# Reshaping a minibinder against a bacterial GxxExxY protein

Let's begin with the surface that the binder covers. Our target is a bacterial GxxExxY protein, and the site runs along a helical stretch near its N-terminus and onto a strand near its C-terminus. It offers aromatic rings and aliphatic side chains, mixed with charges and exposed backbone. Across it lie the two helices of a 79-residue minibinder.

Here is the target: MEEKILYKDESYELVGCAYRVFNSLGYGDHERIYGNAYVIELEEKGFKFKRELCCRRFHKGKQVGKYFLDFLVKKEHHIVVELKVGREIHLRFKKQVLQYLQATGIRLGIIFLFSPSGVVFERIIL

And here is the starting binder: MYTEKEELKVQIEIKIQLLFDLAKELIKALRELKKVKNSKGNDKDKKKEIKKLQKRIFNLINNIIPIIKKIIKIIKKLQ

The two are predicted to dock like this:
Amino acid sequence: MEEKILYKDESYELVGCAYRVFNSLGYGDHERIYGNAYVIELEEKGFKFKRELCCRRFHKGKQVGKYFLDFLVKKEHHIVVELKVGREIHLRFKKQVLQYLQATGIRLGIIFLFSPSGVVFERIIL
Amino acid sequence: MYTEKEELKVQIEIKIQLLFDLAKELIKALRELKKVKNSKGNDKDKKKEIKKLQKRIFNLINNIIPIIKKIIKIIKKLQ
């Protein structure tokens, strides 16, 4: 019996959403535009979602910063989705997603990069 | 226990499925382009539709090429 891979079918659907956004828009738009187009894809595919996840950082019990992740999505499982525009997925983005997973117990995040040469995605696993 | 090898398998399976989907869309777009080029009709409308299809084809190819490159990298890692 082949082992079931962590949320493979949901990942495939979410990856497909990002590629269809790029197939339609290409490269060259502001990150917000890709986010808005991704919402249309999520709705069409029947995902529930929240936008702009606030993530807080603490030192000695005091808040020292915050950042936002783009989406928490769900069909069967909660998955974090982060969209970026640029040439590479910076290590800082991967760390931010992982920190959120650790704080919430969510097991999977996916970062999508919209680049001049296409879409790249990376799965972050707790 | 989830392993790096299992994650590489997930990556390949997702990428292969996506590659087939994108290839189907590319073939469909190429067939539509040929159909529009051979159609009778207003030249201005034909040029507009051809430009739209060419942009779509360009975007599809730009998505397909990196997927293939990533698949090759994963295959090398699994050796």

The structures and binding effects we discuss all come from computation, and none is measured. At each step, a script makes one or two swaps in the baseline, the best design so far, and we compare the two designs.

## Step 1: E7L

We start on the binder's first helix, where Glu7 forms a salt bridge with the target's Arg123 and rests against its Ile125. Putting leucine here is predicted to diminish binding sharply, so we keep the starting design. The variant has no reliable pose from which to read contacts. One inference is that a spot beside an exposed arginine suits a long, charged side chain better than a purely greasy one.

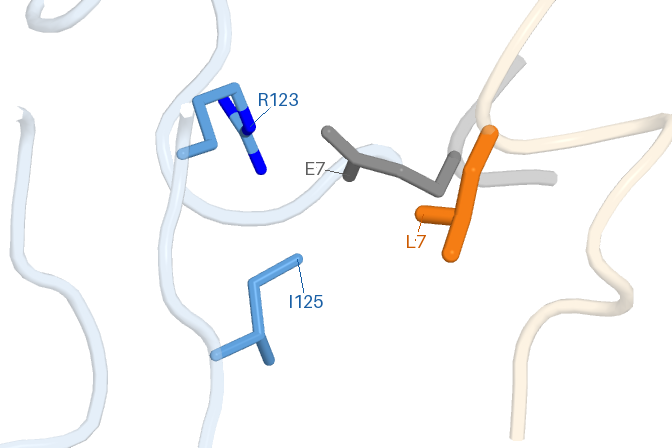
E7L beside the target's Arg123 and Ile125, with the old side chain gray, the new one orange and target residues blue. Dashes in these pictures mark polar contacts in a single prediction; the discussion ignores those that don't recur across predictions.

## Step 2: E7D and L60Y

Now the binder's Glu7, partner of the target's Arg123, becomes aspartate, and Leu60, lying against the target's Asn23, becomes tyrosine. The pair scores below the baseline and is dropped. Again the pose is uncertain. Aspartate may lack the reach, or tyrosine may be too bulky, and we cannot separate the two.

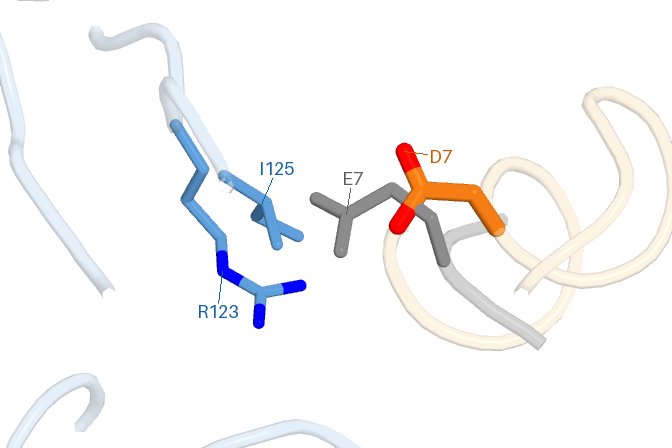
E7D with the target's Arg123 and Ile125.

## Step 3: Q17R

The binder's Gln17, in the first helix, leans on the target's Tyr12. What does arginine do here? It is predicted to boost binding greatly, and this becomes our baseline. Arg17 keeps the tyrosine contact and adds a salt bridge to the target's Asp9, while the binder's Ile14 lets go of the target's Lys8. The likely advantage is that one long side chain serves both a ring and an acid.

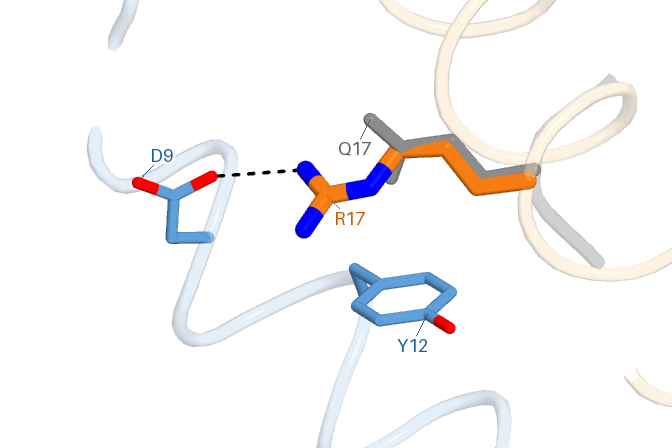
Q17R with the target's Asp9 and Tyr12.

## Step 4: K15R and P66N

The binder's Lys15 lies against the target's Phe121, and Pro66, in the second helix, only grazes the target's Ser117. With arginine and asparagine in their places, the design scores far above the baseline, and both swaps carry forward.

Arg15 stays against Phe121 and now hydrogen-bonds to its backbone, while Asn66 bonds to the backbone of Ser117. Removing a proline may also steady the helix. Together these apparently outweigh the loss of contacts from the binder's Gln11 to Phe121 and from its Asn59 to the target's Asn23, though we cannot divide the credit.

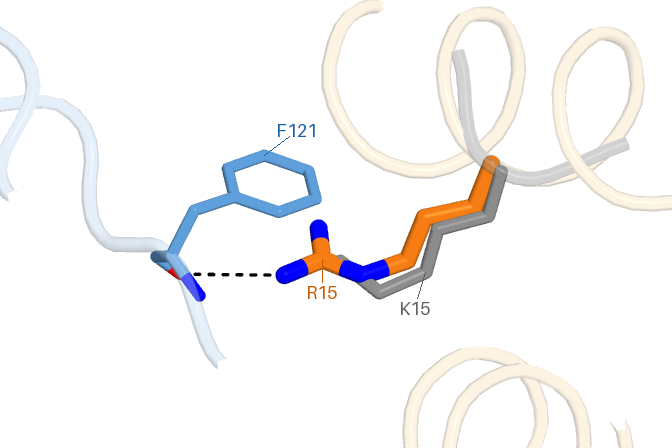
K15R with the target's Phe121.

## Step 5: E7T and I14K

Threonine replaces the binder's Glu7, next to the target's Arg123 and Ile125, and lysine replaces Ile14, which contacts the target's Tyr12 and Val15. The prediction is greatly diminished binding, so the baseline stands. No dependable pose emerges. Pushing a charge into a hydrophobic patch could be costly, as could shortening position 7.

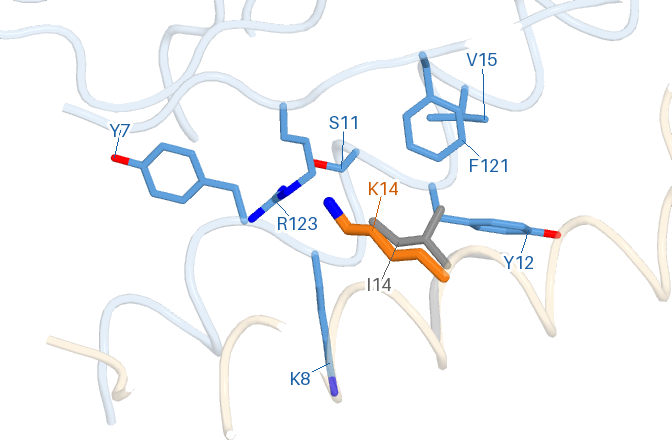
I14K, with the variant laid onto the earlier design's pose, among target residues including Tyr12, Val15 and Phe121.

## Step 6: I14A and L22N

Here the binder's Ile14, against the target's Tyr12 and Val15, becomes alanine, and Leu22, against the target's Tyr19, becomes asparagine. This design scores far below the baseline and is set aside. Its placement is uncertain too, but both swaps strip away nonpolar surface, plausibly leaving the target's helix poorly covered.

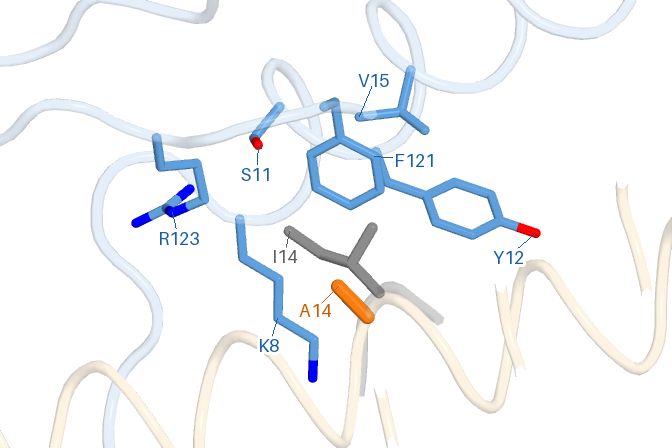
I14A among target residues including Tyr12, Val15 and Phe121.

## Step 7: R17M and L22M

Next come two methionines. One replaces the binder's Arg17, which engages the target's Asp9 and Tyr12, and the other replaces Leu22 beside the target's Tyr19. Predicted binding is heavily diminished, and we keep neither.

Met17 touches the target's Lys8 and Tyr12, and Met22 still meets Tyr19. The binder's Leu18 picks up Tyr12 and the target's Val15, which Ile14 releases. The missing salt bridge to Asp9 is our leading suspect, in line with step 3, although Met22 may contribute.

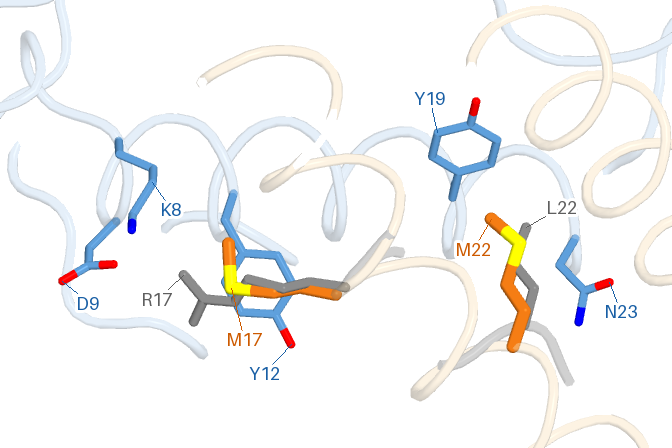
R17M and L22M with target residues including Asp9, Tyr12 and Tyr19.

## Step 8: Y2K and R15N

The binder's Tyr2, in its opening loop, now nestles against the target's Glu2, Ile5 and Leu6 and hydrogen-bonds to its Arg123. It becomes lysine, while Arg15, which holds the ring and backbone of the target's Phe121, becomes asparagine. The result scores far below the baseline and is discarded.

Lys2 merely brushes the target's Lys4, and Asn15 touches Phe121 without the backbone bond. Either loss could explain the drop, which new contacts from the binder's Leu18 and Asn59 do not offset.

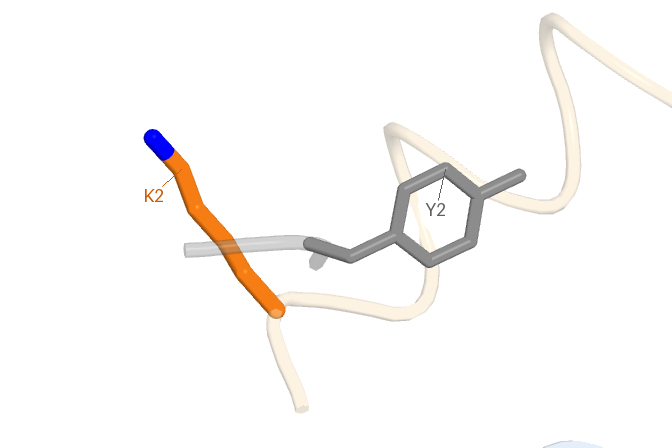
Y2K, with the old binder laid onto the new pose and no target residue near enough to draw.

## Step 9: E13R and R15N

The binder's Glu13 forms a salt bridge with the target's Lys8. We make it arginine, and again put asparagine in place of Arg15, beside the target's Phe121. Together they are predicted to diminish binding severely, leaving the baseline unchanged.

Arg13 brings a positive charge close to Lys8, and Asn15 again misses the backbone of Phe121. Two large drops now share R15N, which suggests that arginine's reach matters there, but each has a second possible cause.

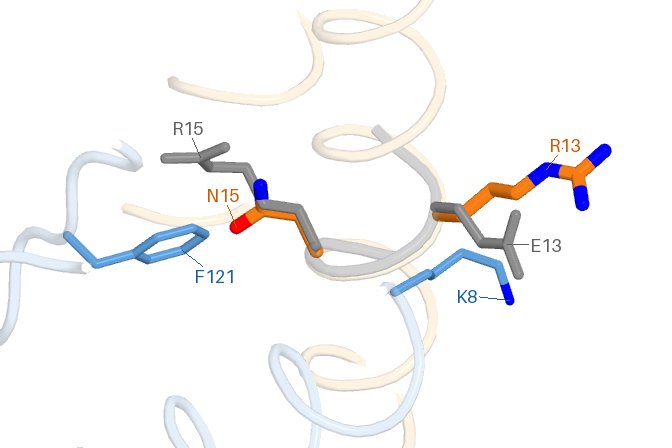
E13R and R15N with the target's Lys8 and Phe121.

## Step 10: Y2L and E7F

The binder's Tyr2, against the target's N-terminal residues, and Glu7, against its Ile125, both bond to the target's Arg123. Swapping in leucine and phenylalanine gives a design that scores far below the baseline, so we move on without it.

Leu2 retains the target's Glu2 and Ile5, and Phe7 retains Ile125, but neither engages Arg123. The binder's Ile14 also loses the target's Tyr12 and Val15. The binder may be sitting less snugly overall.

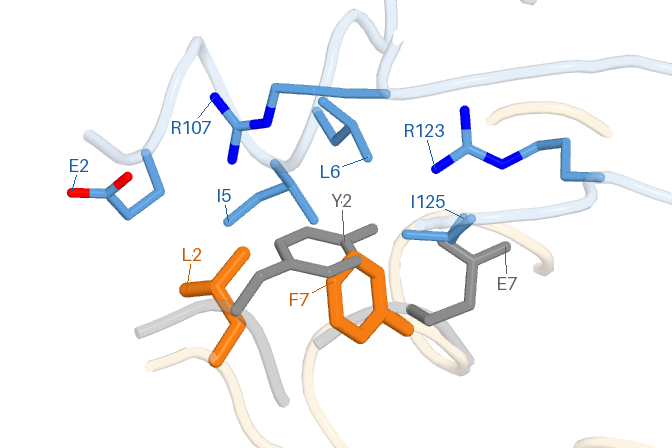
Y2L and E7F with target residues including Ile5, Arg123 and Ile125.

## Step 11: E7K and L18I

This time the binder's Glu7, paired with the target's Arg123, becomes lysine, and Leu18, against the target's Tyr19, becomes isoleucine. Predicted binding is essentially unchanged, and the baseline stays.

Lys7 keeps the target's Ile125, but the salt bridge goes, as does the bond from the binder's Tyr2 to Arg123. Ile18 spreads across the target's Tyr12, Val15 and Tyr19. That broader contact may compensate, or lysine's long, flexible chain may simply be tolerated. Either way, the salt bridge is not indispensable in this setting.

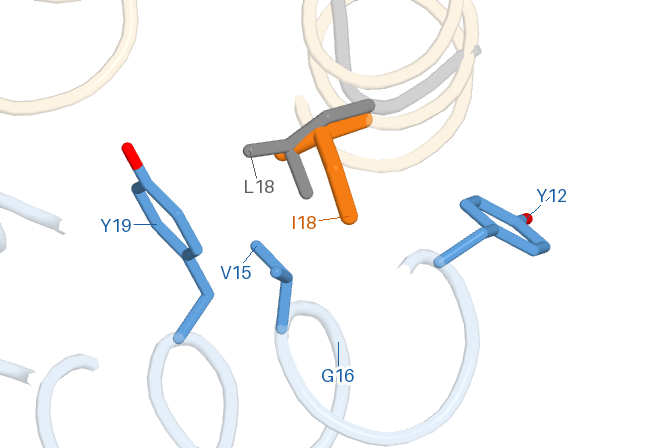
L18I with the target's Tyr12, Val15, Gly16 and Tyr19.

## Step 12: Y2F and L18V

Phenylalanine replaces the binder's Tyr2, removing the hydroxyl near the target's Arg123, and valine replaces Leu18 beside the target's Tyr19. The design scores about level with the baseline and is not adopted.

Phe2 keeps the target's Glu2, Ile5 and Leu6 and adds Ile125. Val18, branched close to the backbone like isoleucine, reaches the target's Tyr12, Val15 and Tyr19. The extra packing may balance the lost hydrogen bond.

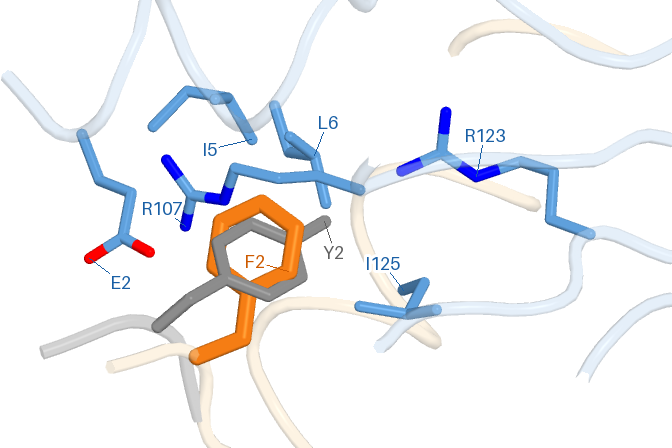
Y2F with target residues including Ile5, Leu6, Arg123 and Ile125.

## Step 13: Y2F and D21E

We again put phenylalanine in place of the binder's Tyr2, by the target's N-terminus. Alongside it, Asp21, which rests on and hydrogen-bonds to the target's Tyr12, becomes glutamate. This combination is predicted to diminish binding and is not kept.

Glu21 preserves the hydrogen bond and even gains a salt bridge with the target's Arg20, but no longer lies against Tyr12. Phe2 contacts only the target's Ile125. Lost packing at either position could outweigh the new charge pair.

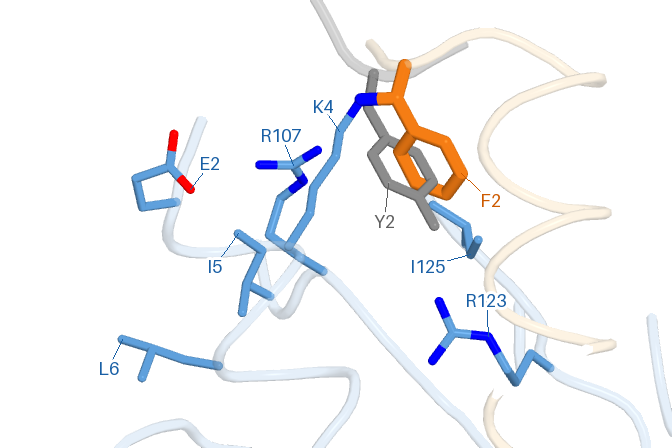
Y2F with target residues including Glu2, Ile5, Arg123 and Ile125.

## Step 14: E13D

Suppose we shorten the binder's Glu13, the salt-bridge partner of the target's Lys8, to aspartate. Predicted binding hardly moves, so glutamate stays. Asp13 makes only glancing contact with Lys8, which suggests that this bridge adds little. If Arg13 hurt in step 9, repulsion is a likelier reason than the missing bridge.

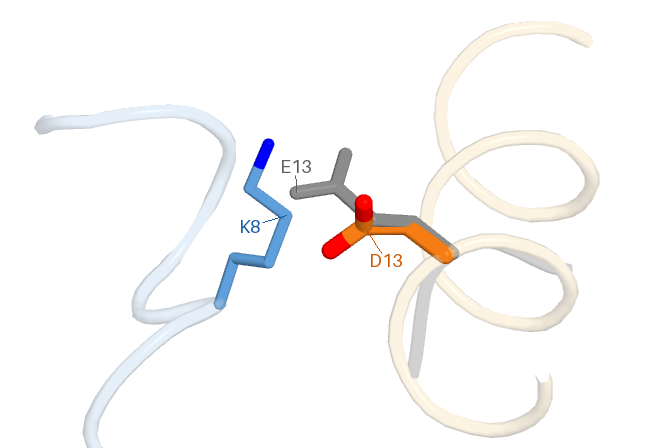
E13D with the target's Lys8.

## Step 15: E13D and R56K

We repeat the aspartate swap at the binder's Glu13, opposite the target's Lys8, and put lysine at Arg56, which skims the target's Asn23. The pair scores on a par with the baseline, which we retain. Both new side chains are marginal to the interface, so exchanging one positive residue for another at 56 seems to matter little.

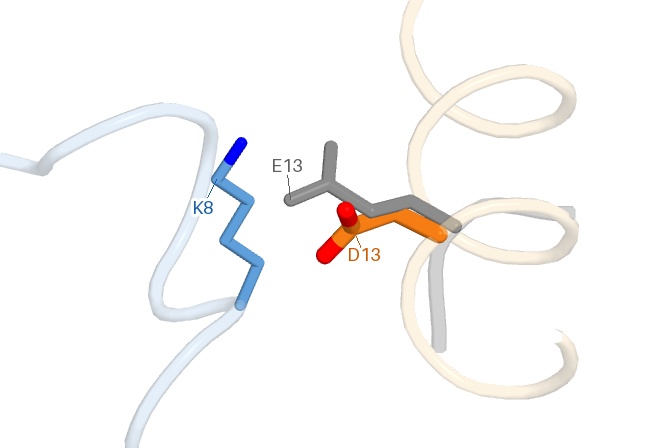
E13D with the target's Lys8.

## Step 16: N63Y

On the second helix, the binder's Asn63 sits against the target's Tyr19 and Gly118 and hydrogen-bonds to the backbone of its Val119. With tyrosine here, predicted binding is greatly diminished, and the swap is rejected.

Tyr63 keeps Tyr19 and the backbone bond but loses Gly118. The binder's Asn59 leaves the target's Phe22, and the binder's Glu6 comes close to the target's like-charged Glu2. Perhaps the ring is too large for this spot and shifts the whole binder.

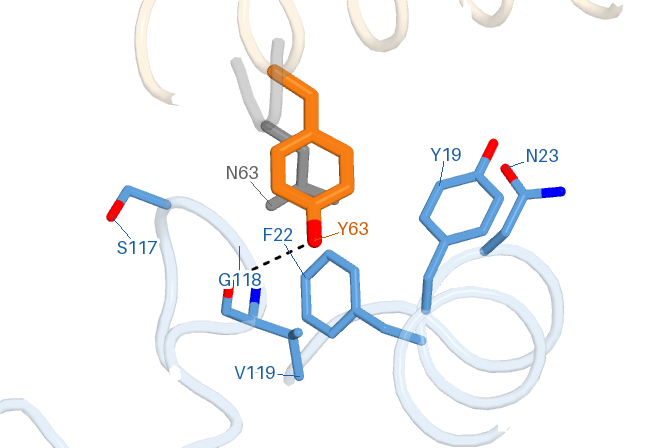
N63Y with target residues including Tyr19, Phe22, Gly118 and Val119.

## Step 17: L18I and L60I

Two binder leucines become isoleucine: Leu18, against the target's Tyr19, and Leu60, against its Asn23. The design scores above the baseline, and both swaps carry forward.

Ile18 again spans the target's Tyr12, Val15 and Tyr19. Ile60 stays against Asn23, to which the binder's Asn59 and Asn63 now hydrogen-bond. Meanwhile the binder's Ile14 gives up Tyr12, and its Ile67 gives up Tyr19. A better fit along the target's helix is a reasonable explanation, though neither swap is tested alone.

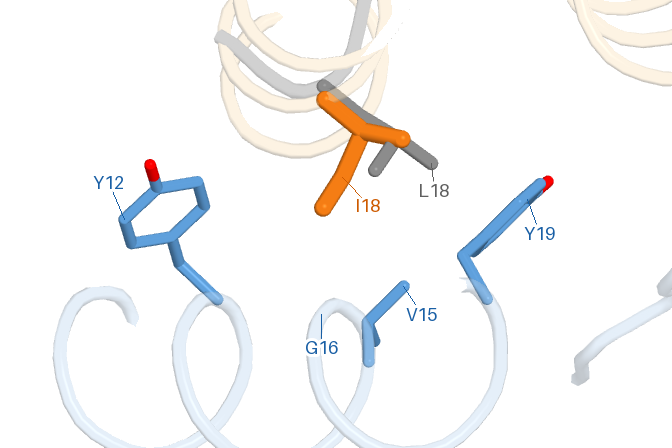
L18I with the target's Tyr12, Val15, Gly16 and Tyr19.

## Step 18: D21R

We return to the binder's Asp21, bonded to and resting on the target's Tyr12, and try arginine. It is predicted to diminish binding, so aspartate remains. Arg21 loses the hydrogen bond and scarcely reaches the tyrosine. Taken with step 13, this suggests a preference for a short side chain that can both accept the bond and stay against the ring.

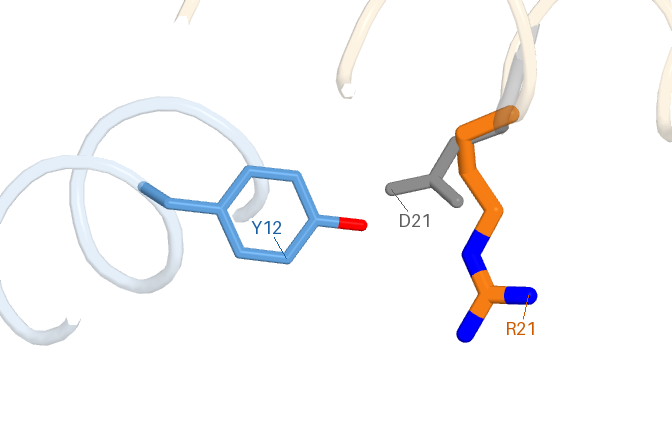
D21R with the target's Tyr12.

## Step 19: Q11S and K40N

The binder's Gln11, only lightly touching the target's Arg123, becomes serine, and Lys40, in a loop with no lasting target contact, becomes asparagine. The variant scores about even with the baseline and is not taken up. The binder's Ile14 gains a contact with Arg123, but neither new residue steadily engages the target, which probably explains the small effect.

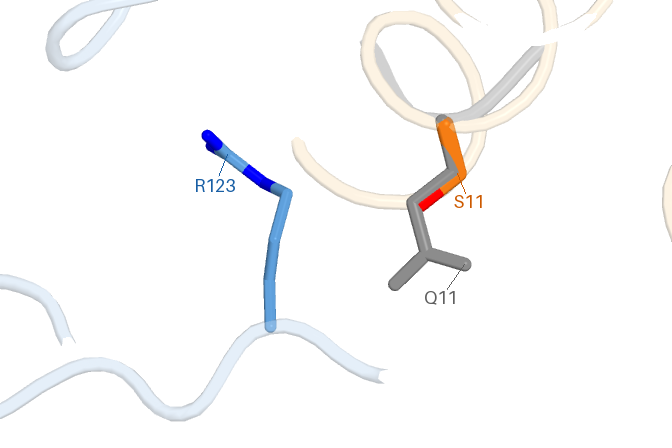
Q11S with the target's Arg123.

## What this target wants from a binder

The best design is the one from step 17, carrying K15R, Q17R, L18I, L60I and P66N. It scores far above the start, and its interface is predicted with confidence.

Here is its sequence: MYTEKEELKVQIEIRIRILFDLAKELIKALRELKKVKNSKGNDKDKKKEIKKLQKRIFNIINNIINIIKKIIKIIKKLQ

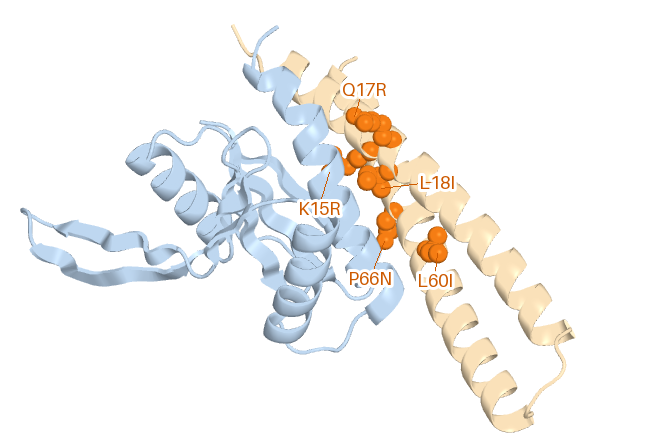
The final complex, with the target pale blue, the binder pale orange and side chains that differ from the start shown as orange spheres.

The predictions favor a hydrophobic center, with the binder's Ile14, Ile18 and Leu22 covering the target's Tyr12, Val15 and Tyr19. Around it, they favor polar groups with the right reach. The clearest case is arginine at binder position 17, joining the target's Asp9 and Tyr12. Arginine at 15 and asparagine at 66, supported as a pair, bond to the target's backbone at Phe121 and Ser117.

They also favor keeping the binder's short Asp21 at the target's Tyr12, and its compact Asn63 at the Val119 backbone, with Asn59 and Ile60 beside the target's Asn23. Near the target's Ile125, the binder does best with an aromatic ring at 2 and glutamate at 7, although lysine at 7 is tolerated alongside Ile18. Binder positions 11, 40 and 56 accept the swaps tried, and 13 takes either acid.

As for what to avoid, the single swaps argue against leucine at binder position 7, arginine at 21 and a bulky ring at 63. Less directly, the paired swaps warn against shrinking the hydrophobic center or making it polar, giving up either new arginine, and setting a positive charge opposite the target's Lys8.